The target, aminoglycoside 6-adenylyltransferase from Campylobacter (possibly a single domain of it): MFFCIKKPTEKDFDEICNEFYFTFTKLEKALLRKQFIMSNYLLNSMRETLFDMLSFKVGLKFGFEIWLGKQNTDILNFLKQKEIKIILNSFNTTSLEQIEKTRKKLEKFISQKHQICSKKE

The starting design, a 91-residue minibinder: DEDREELRRLFRELFRVFAALLDADDDDDEESEELKEDRAEFRSLMRQITAVYRRIFRREGVPEADRRAFEDALELFNVFTDVAVEVRKLQ

Structure prediction before any mutation:
Amino acid sequence: MFFCIKKPTEKDFDEICNEFYFTFTKLEKALLRKQFIMSNYLLNSMRETLFDMLSFKVGLKFGFEIWLGKQNTDILNFLKQKEIKIILNSFNTTSLEQIEKTRKKLEKFISQKHQICSKKE
Amino acid sequence: DEDREELRRLFRELFRVFAALLDADDDDDEESEELKEDRAEFRSLMRQITAVYRRIFRREGVPEADRRAFEDALELFNVFTDVAVEVRKLQ
């Protein structure tokens, strides 16, 4: 009913580490392929995996009875200022205004590259 | 491709150092010299990886906003690693 912090097993820890690093390698490929929607999905996946690891830390330090709120909204209350700053900065890159600006720039750039490729083919 | 080969080498070393960081969770407390060296090596490898990606992304014409998004992802990578090491020490 309430979303209490899950106690991590060794398997949970290993899976989250693997998922995070694998998602990162997918993100670099998506950015090089200029896949805007996929890149933003993958960056969000990285943040979610980071929140999973942070929740393990909070549970181990402060107890697993803690409820972090819907979609981890209260997790910031338990984090170091450095962690908070980095997490919040990553959302500035994915704000709706920034996403739309990036989409427009990518669209213009892709149209230019498509014309060049069609000419050479 | 030279940059792709360099990335493969750097990530191979990065994950070796990451495994060492996870295994060195015995504490004394605070940070053995080995742990300090491993943390420094991890950060050095991340800086080298960042430099290679900057070179690749500039060469491929990746827009500035997407380069910034990738730089943010690299910072999340650093934070994730620090947190993962801390979780392993708490277990």

The site is mostly helical. It includes the target's aromatic F13, F20, Y21 and F24, its aliphatic L31, L32, L50 and M53, and its charged E28, K57 and K61. The binder lays its third helix along this surface, flanked by parts of its first and second. All structures and binding effects here are model predictions, and none is an experimental finding.

Every replacement is in the binder. Each design is made from, and compared with, the best so far, called the reference.

Under E60Y, R88F and Q91W, predicted affinity holds about steady. At the end of helix 2, Y60 trades a backbone hydrogen bond with target K34 for packing on target L32. In helix 3, F88 keeps target F13 but gives up the salt bridge to target E10, while the terminal W91 moves from target L60 to P8, T9, E10 and F13. New packing may simply offset the lost polar bonds. The starting design remains the reference.

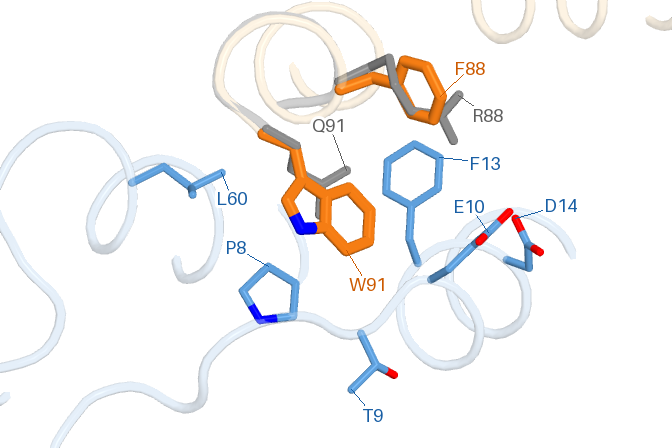
Q91W and R88F near target P8, E10 and F13, with old side chains gray, new ones orange and target residues blue. Only one of the repeated predictions is pictured each time, with dashes for its possible hydrogen bonds; the text goes by what most predictions agree on, which may be fewer bonds.

If F70D and D72Y are applied to helix 3, binding is predicted to fall sharply, and the binder cannot be placed with confidence. In the reference, F70 lies against target F24, E28 and L31, and D72 against target S90. A carboxylate in a largely greasy spot beside a glutamate is a plausible cause, although the two replacements are not separated. Both are dropped.

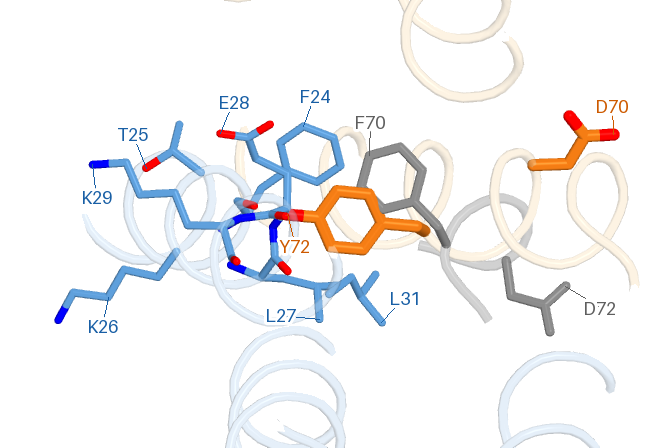
F70D and D72Y laid onto the reference pose, near target F24, E28 and L31.

For predicted binding, V83A is beneficial. The valine in helix 3 packs against target M53, L54 and K57, whereas alanine only grazes them, and binder V87 now reaches target L60. Alanine favors helices, and its small size may let this one settle more comfortably against the target. This design becomes the reference.

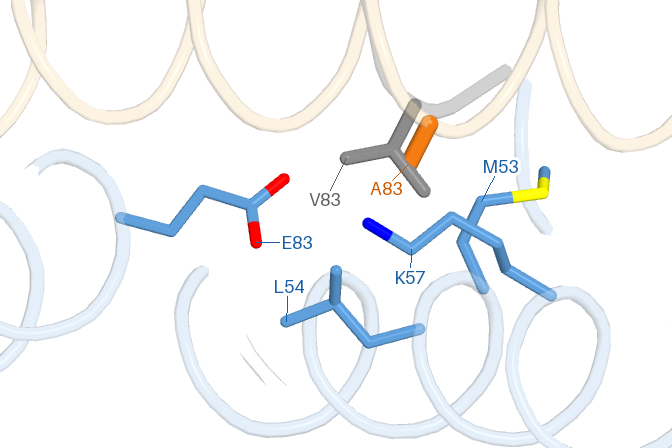
V83A beside target M53, L54 and K57.

For the Y53Q, R68Q and A69Q variant, we'd expect stronger binding than the reference's. In helix 2, Y53 packs on and hydrogen-bonds to target E28, while Q53 has no lasting contact. Positions 68 and 69 in helix 3 start without steady partners; now Q68 brushes target T93 and Q69 rests on target L43. Helix 1 also gains contacts, with R4 on target L32, L7 on target E28 and F11 on target T25. The credit cannot be divided, and all three replacements enter the reference.

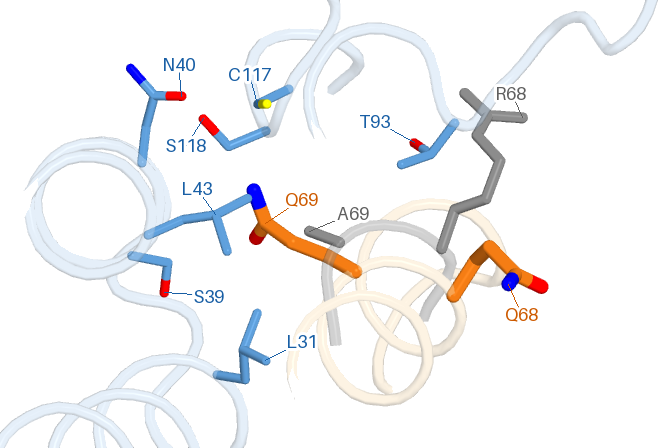
R68Q and A69Q near target S39, L43 and T93.

Under F57V, A84V and R88Q, predicted affinity goes down. The F57 ring in helix 2 covers target L31 and L32, which valine seems too short to reach. V84 adds target C17 to its neighbors F13 and M53, but Q88 loses the salt bridges to target E10 and D14 and hardly meets F13. Helix 1 rearranges its contacts too. Lost hydrophobic cover and lost charge pairing could both contribute, and the reference stands.

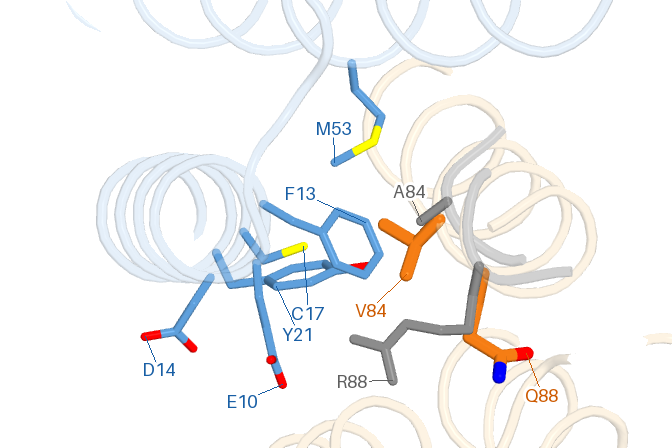
A84V and R88Q near target E10, F13, D14 and C17.

If F70K is applied, modelled binding drops steeply. Lysine forms a salt bridge with target E28 and still touches L31, but it leaves target F24, the pose shifts, and helix 1 loses its recently gained contacts. This lone replacement suggests that pairing a charge cannot make up for the ring's hydrophobic packing. F70 stays.

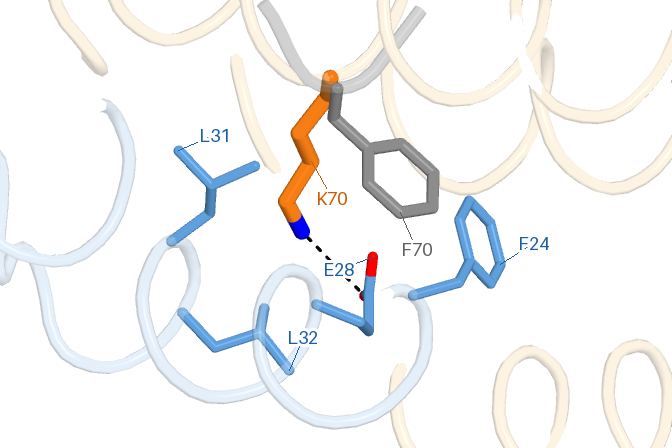
F70K among target F24, E28 and L31.

For predicted binding, F77H is detrimental. In the middle of helix 3, either ring sits against target F20 and F24, so the partners alone do not explain the loss. Histidine is smaller and more polar, and probably costs more to bury between two phenylalanines. F77 is kept.

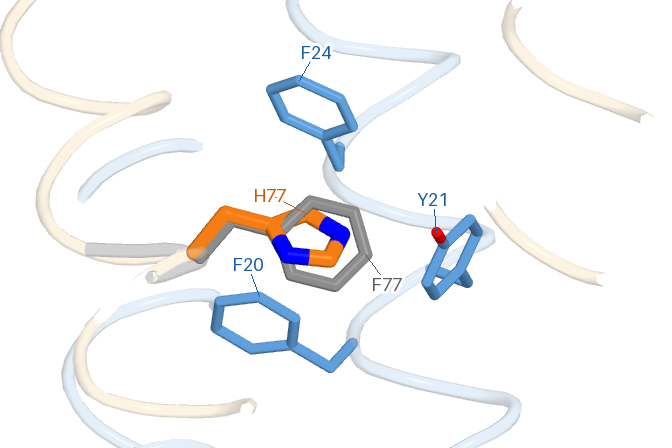
F77H against target F20, Y21 and F24.

For the I56W and D72R variant, we'd expect much weaker binding than the reference's. In helix 2, W56 packs on target L32, which isoleucine only skims. R72 keeps target S90 and adds packing and a backbone hydrogen bond at target N89. Meanwhile, helix 1 loses contacts with target T25, E28 and L32. The larger side chains may disturb the overall fit, though the contacts give no clear reason for so large a drop. Neither is retained.

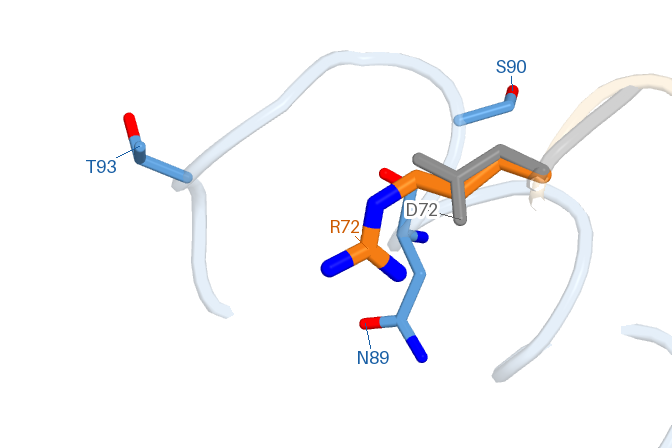
D72R near target N89, S90 and T93.

Under F70L, D72W and A73Y, all in helix 3, computed affinity declines. L70 holds target L31 and reaches F36, but lets go of F24 and E28. W72 spans target N89 and S90, and Y73 adds target L27 and L31 to the alanine's partners, F24 and M46. Binder D66 loses target L31. The added bulk apparently fails to substitute for the original packing, and the reference is unchanged.

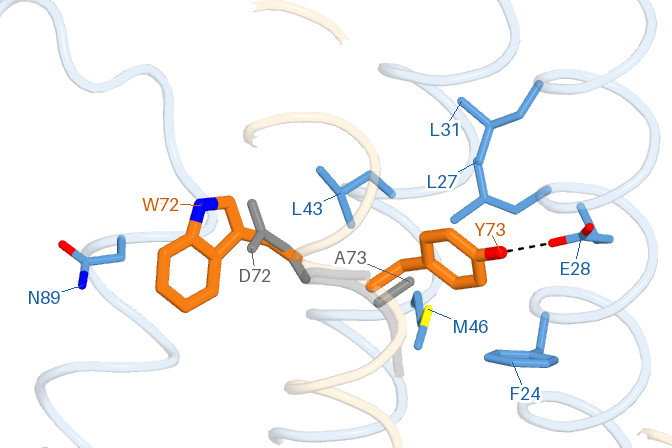
D72W and A73Y near target F24, L27, M46 and N89.

If A83P is applied, binding is predicted to go down sharply, with no reliable placement on the target. Alanine sits lightly against target M53, L54 and K57. Proline lacks the amide hydrogen needed for helical hydrogen bonding and likely distorts helix 3, so A83 remains.

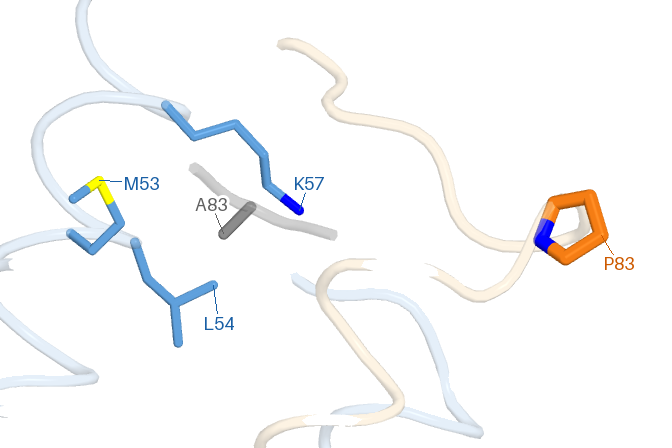
A83P laid onto the reference pose, beside target M53, L54 and K57.

For predicted binding, F18M with A73E is strongly detrimental. In helix 1, position 18 moves from target C17 to Y21. E73 leaves the alanine's partners, target F24 and M46, for L27 and L43, and binder F57 loses target L31. A charge among these nonpolar residues is probably costly, but F18M may share the blame. Both are discarded.

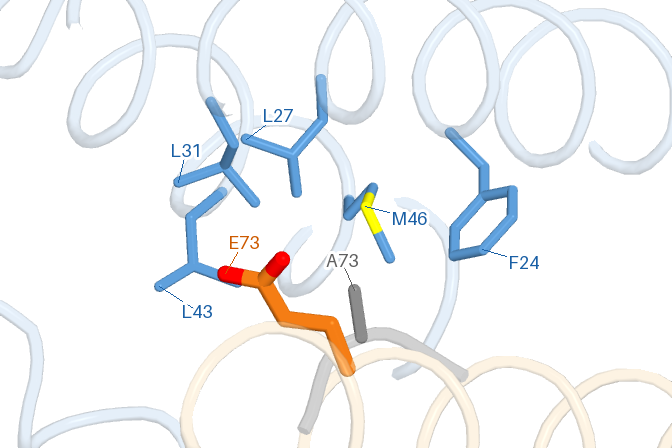
A73E among target F24, L27, L43 and M46.

For the D66E and L90F variant, we'd expect binding on par with the reference's. Early in helix 3, the longer E66 adds target F36 to L31, and nearby Q69 gains a hydrogen bond to target S39. At the far end, F90 keeps target L60 but loses K61. These small exchanges may cancel, and neither replacement is adopted.

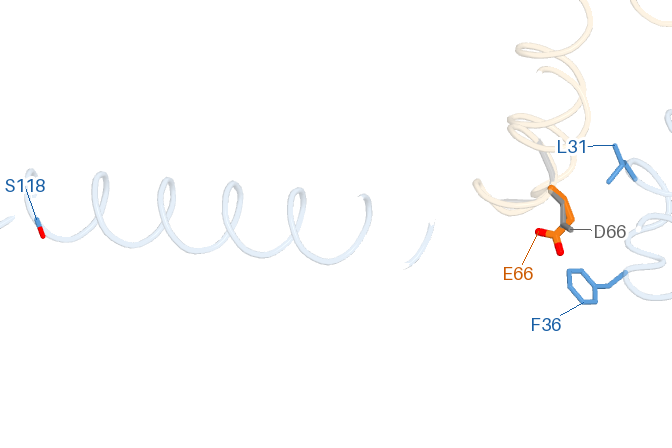
D66E near target L31 and F36.

Under A73G, predicted affinity is essentially unchanged. Without the methyl group that rests on target F24 and M46, glycine makes only glancing contact with them and with L43. Since the designs carrying tyrosine or glutamate here fare worse, the position may mainly need to stay small and uncharged. The reference keeps A73.

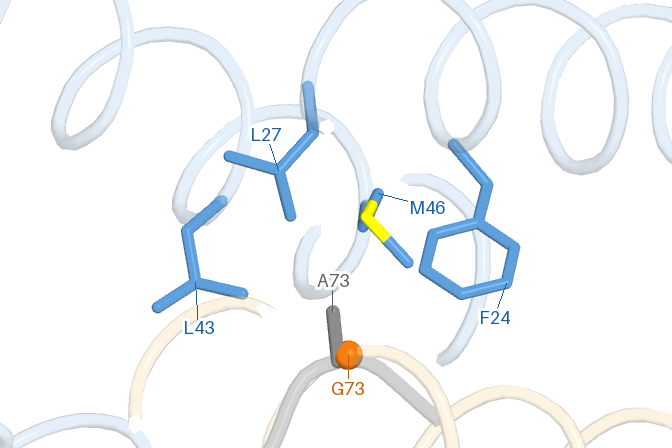
A73G near target F24, L43 and M46.

If A83R is applied, modelled binding falls a long way, and no trustworthy pose emerges. Arginine brings a long, positive side chain to the spot facing target M53, L54 and K57. Crowding and repulsion from the lysine are both plausible, and crowding fits the earlier preference for alanine over valine. The replacement is rejected.

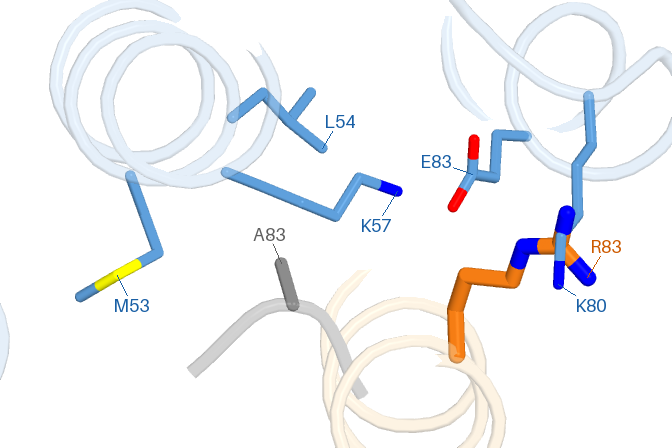
A83R laid onto the reference pose, near target M53, L54 and K57.

For predicted binding, V62D with F70D is very detrimental, leaving the binder's position uncertain. V62, in the loop before helix 3, lightly touches target L31, L32 and K34, while F70 covers target F24, E28 and L31. Both replacements put charge beside a hydrophobic patch. Their effects are not separated, but every design lacking F70 has scored below its reference, which again stands.

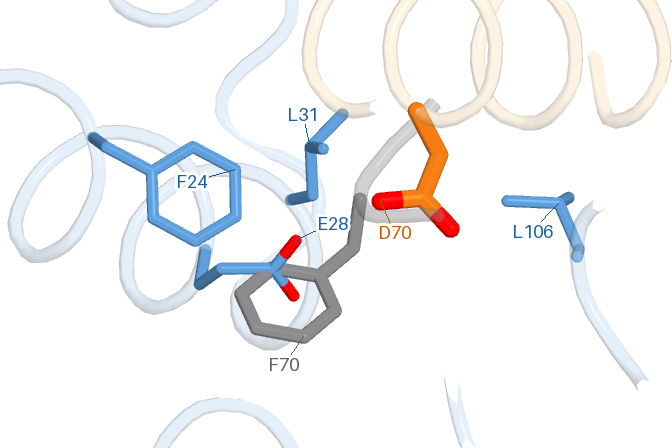
F70D near target F24, E28 and L31.

For the A40K and V79F variant, we'd expect binding much like the reference's. Position 40 in helix 2 has no steady target partner either way. In helix 3, F79 keeps target L50 and E83 and trades I86 for L54, L79 and I87, while binder D72 and L76 lose target S90 and I87, respectively. The ring seems to fit at its neighbors' expense, and the pair is not carried forward.

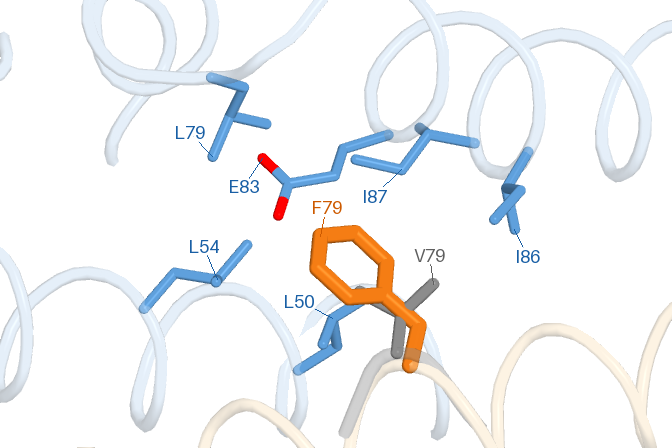
V79F among target L50, L54, L79 and I87.

Under F11E, V79Y and A84E, predicted affinity plunges, and the complex cannot be modelled confidently. F11 in helix 1 normally lies on target F24, T25 and E28, V79 on target L50, E83 and I86, and A84 on target F13 and M53. Since a ring at 79 is tolerated in the previous design, the two glutamates facing nonpolar surface are the likelier culprits, though the tyrosine hydroxyl may also matter. None is kept.

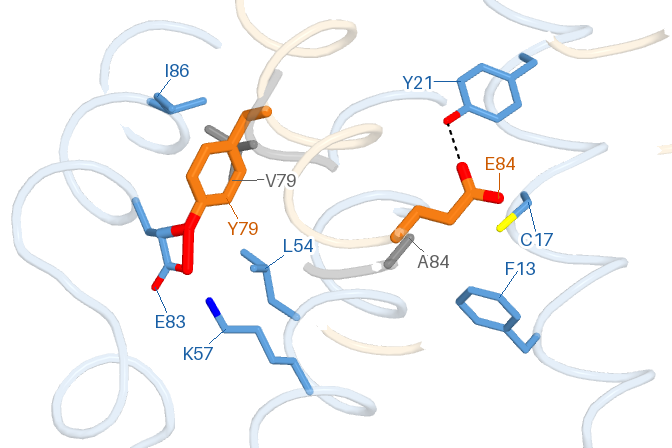
V79Y and A84E near target F13, C17, L54 and I86.

If F15G and D66M are applied, binding is predicted to go up. In helix 1, G15 exchanges ring packing on target Y21 for a backbone hydrogen bond to it. Binder L14 and F18 now pack on that tyrosine, and L22 on target C17, although R4, L7 and F11 each lose a contact. M66 extends from target L31 to K34, Q35 and F36. Removing the ring may let helix 1 close in, and methionine may suit its partly greasy surroundings better than aspartate or glutamate, but neither replacement is tested alone. Both join the reference.

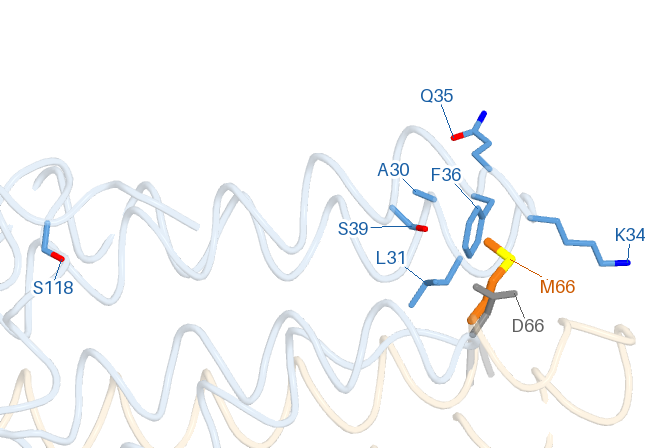
D66M against target L31, K34, Q35 and F36.

This last reference is the best design overall, carrying F15G, Y53Q, D66M, R68Q, A69Q and V83A. Its interface is modelled with confidence, and it is predicted to bind far better than the start.

The final sequence: DEDREELRRLFRELGRVFAALLDADDDDDEESEELKEDRAEFRSLMRQITAVQRRIFRREGVPEAMRQQFEDALELFNVFTDAAVEVRKLQ

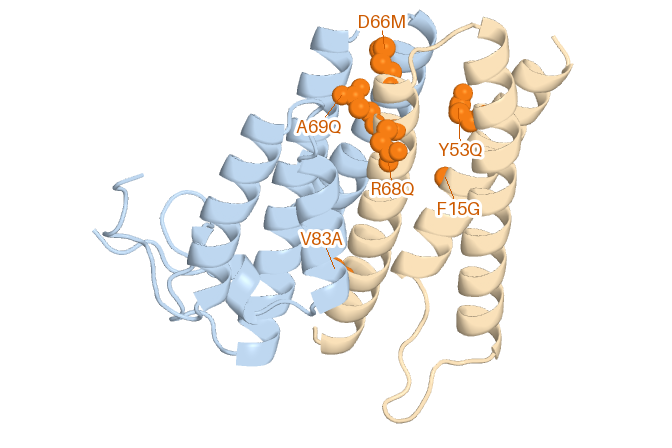
The final complex, with the target pale blue, the binder pale orange and side chains that differ from the start as orange spheres.

For this target, the predictions favor a helix with a hydrophobic face and well-matched side-chain sizes. The clearest preferences are phenylalanine at binder position 70, over target F24 and L31, phenylalanine at 77, against target F20 and F24, and alanine at 83, facing target M53, L54 and K57. Position 73 accepts alanine or glycine. Binder F80 and V87 extend the nonpolar face toward target M53, though neither is varied.

From combined replacements, the predictions more tentatively favor keeping F11, F57 and A84, with methionine at 66, glycine at 15 beside target Y21, and glutamines at 53, 68 and 69. They argue against charge on the hydrophobic face, polar substitutes for its rings, and proline or a long side chain at 83. Extra bulk at the edges brings no predicted gain in these designs, even when it touches more of the target.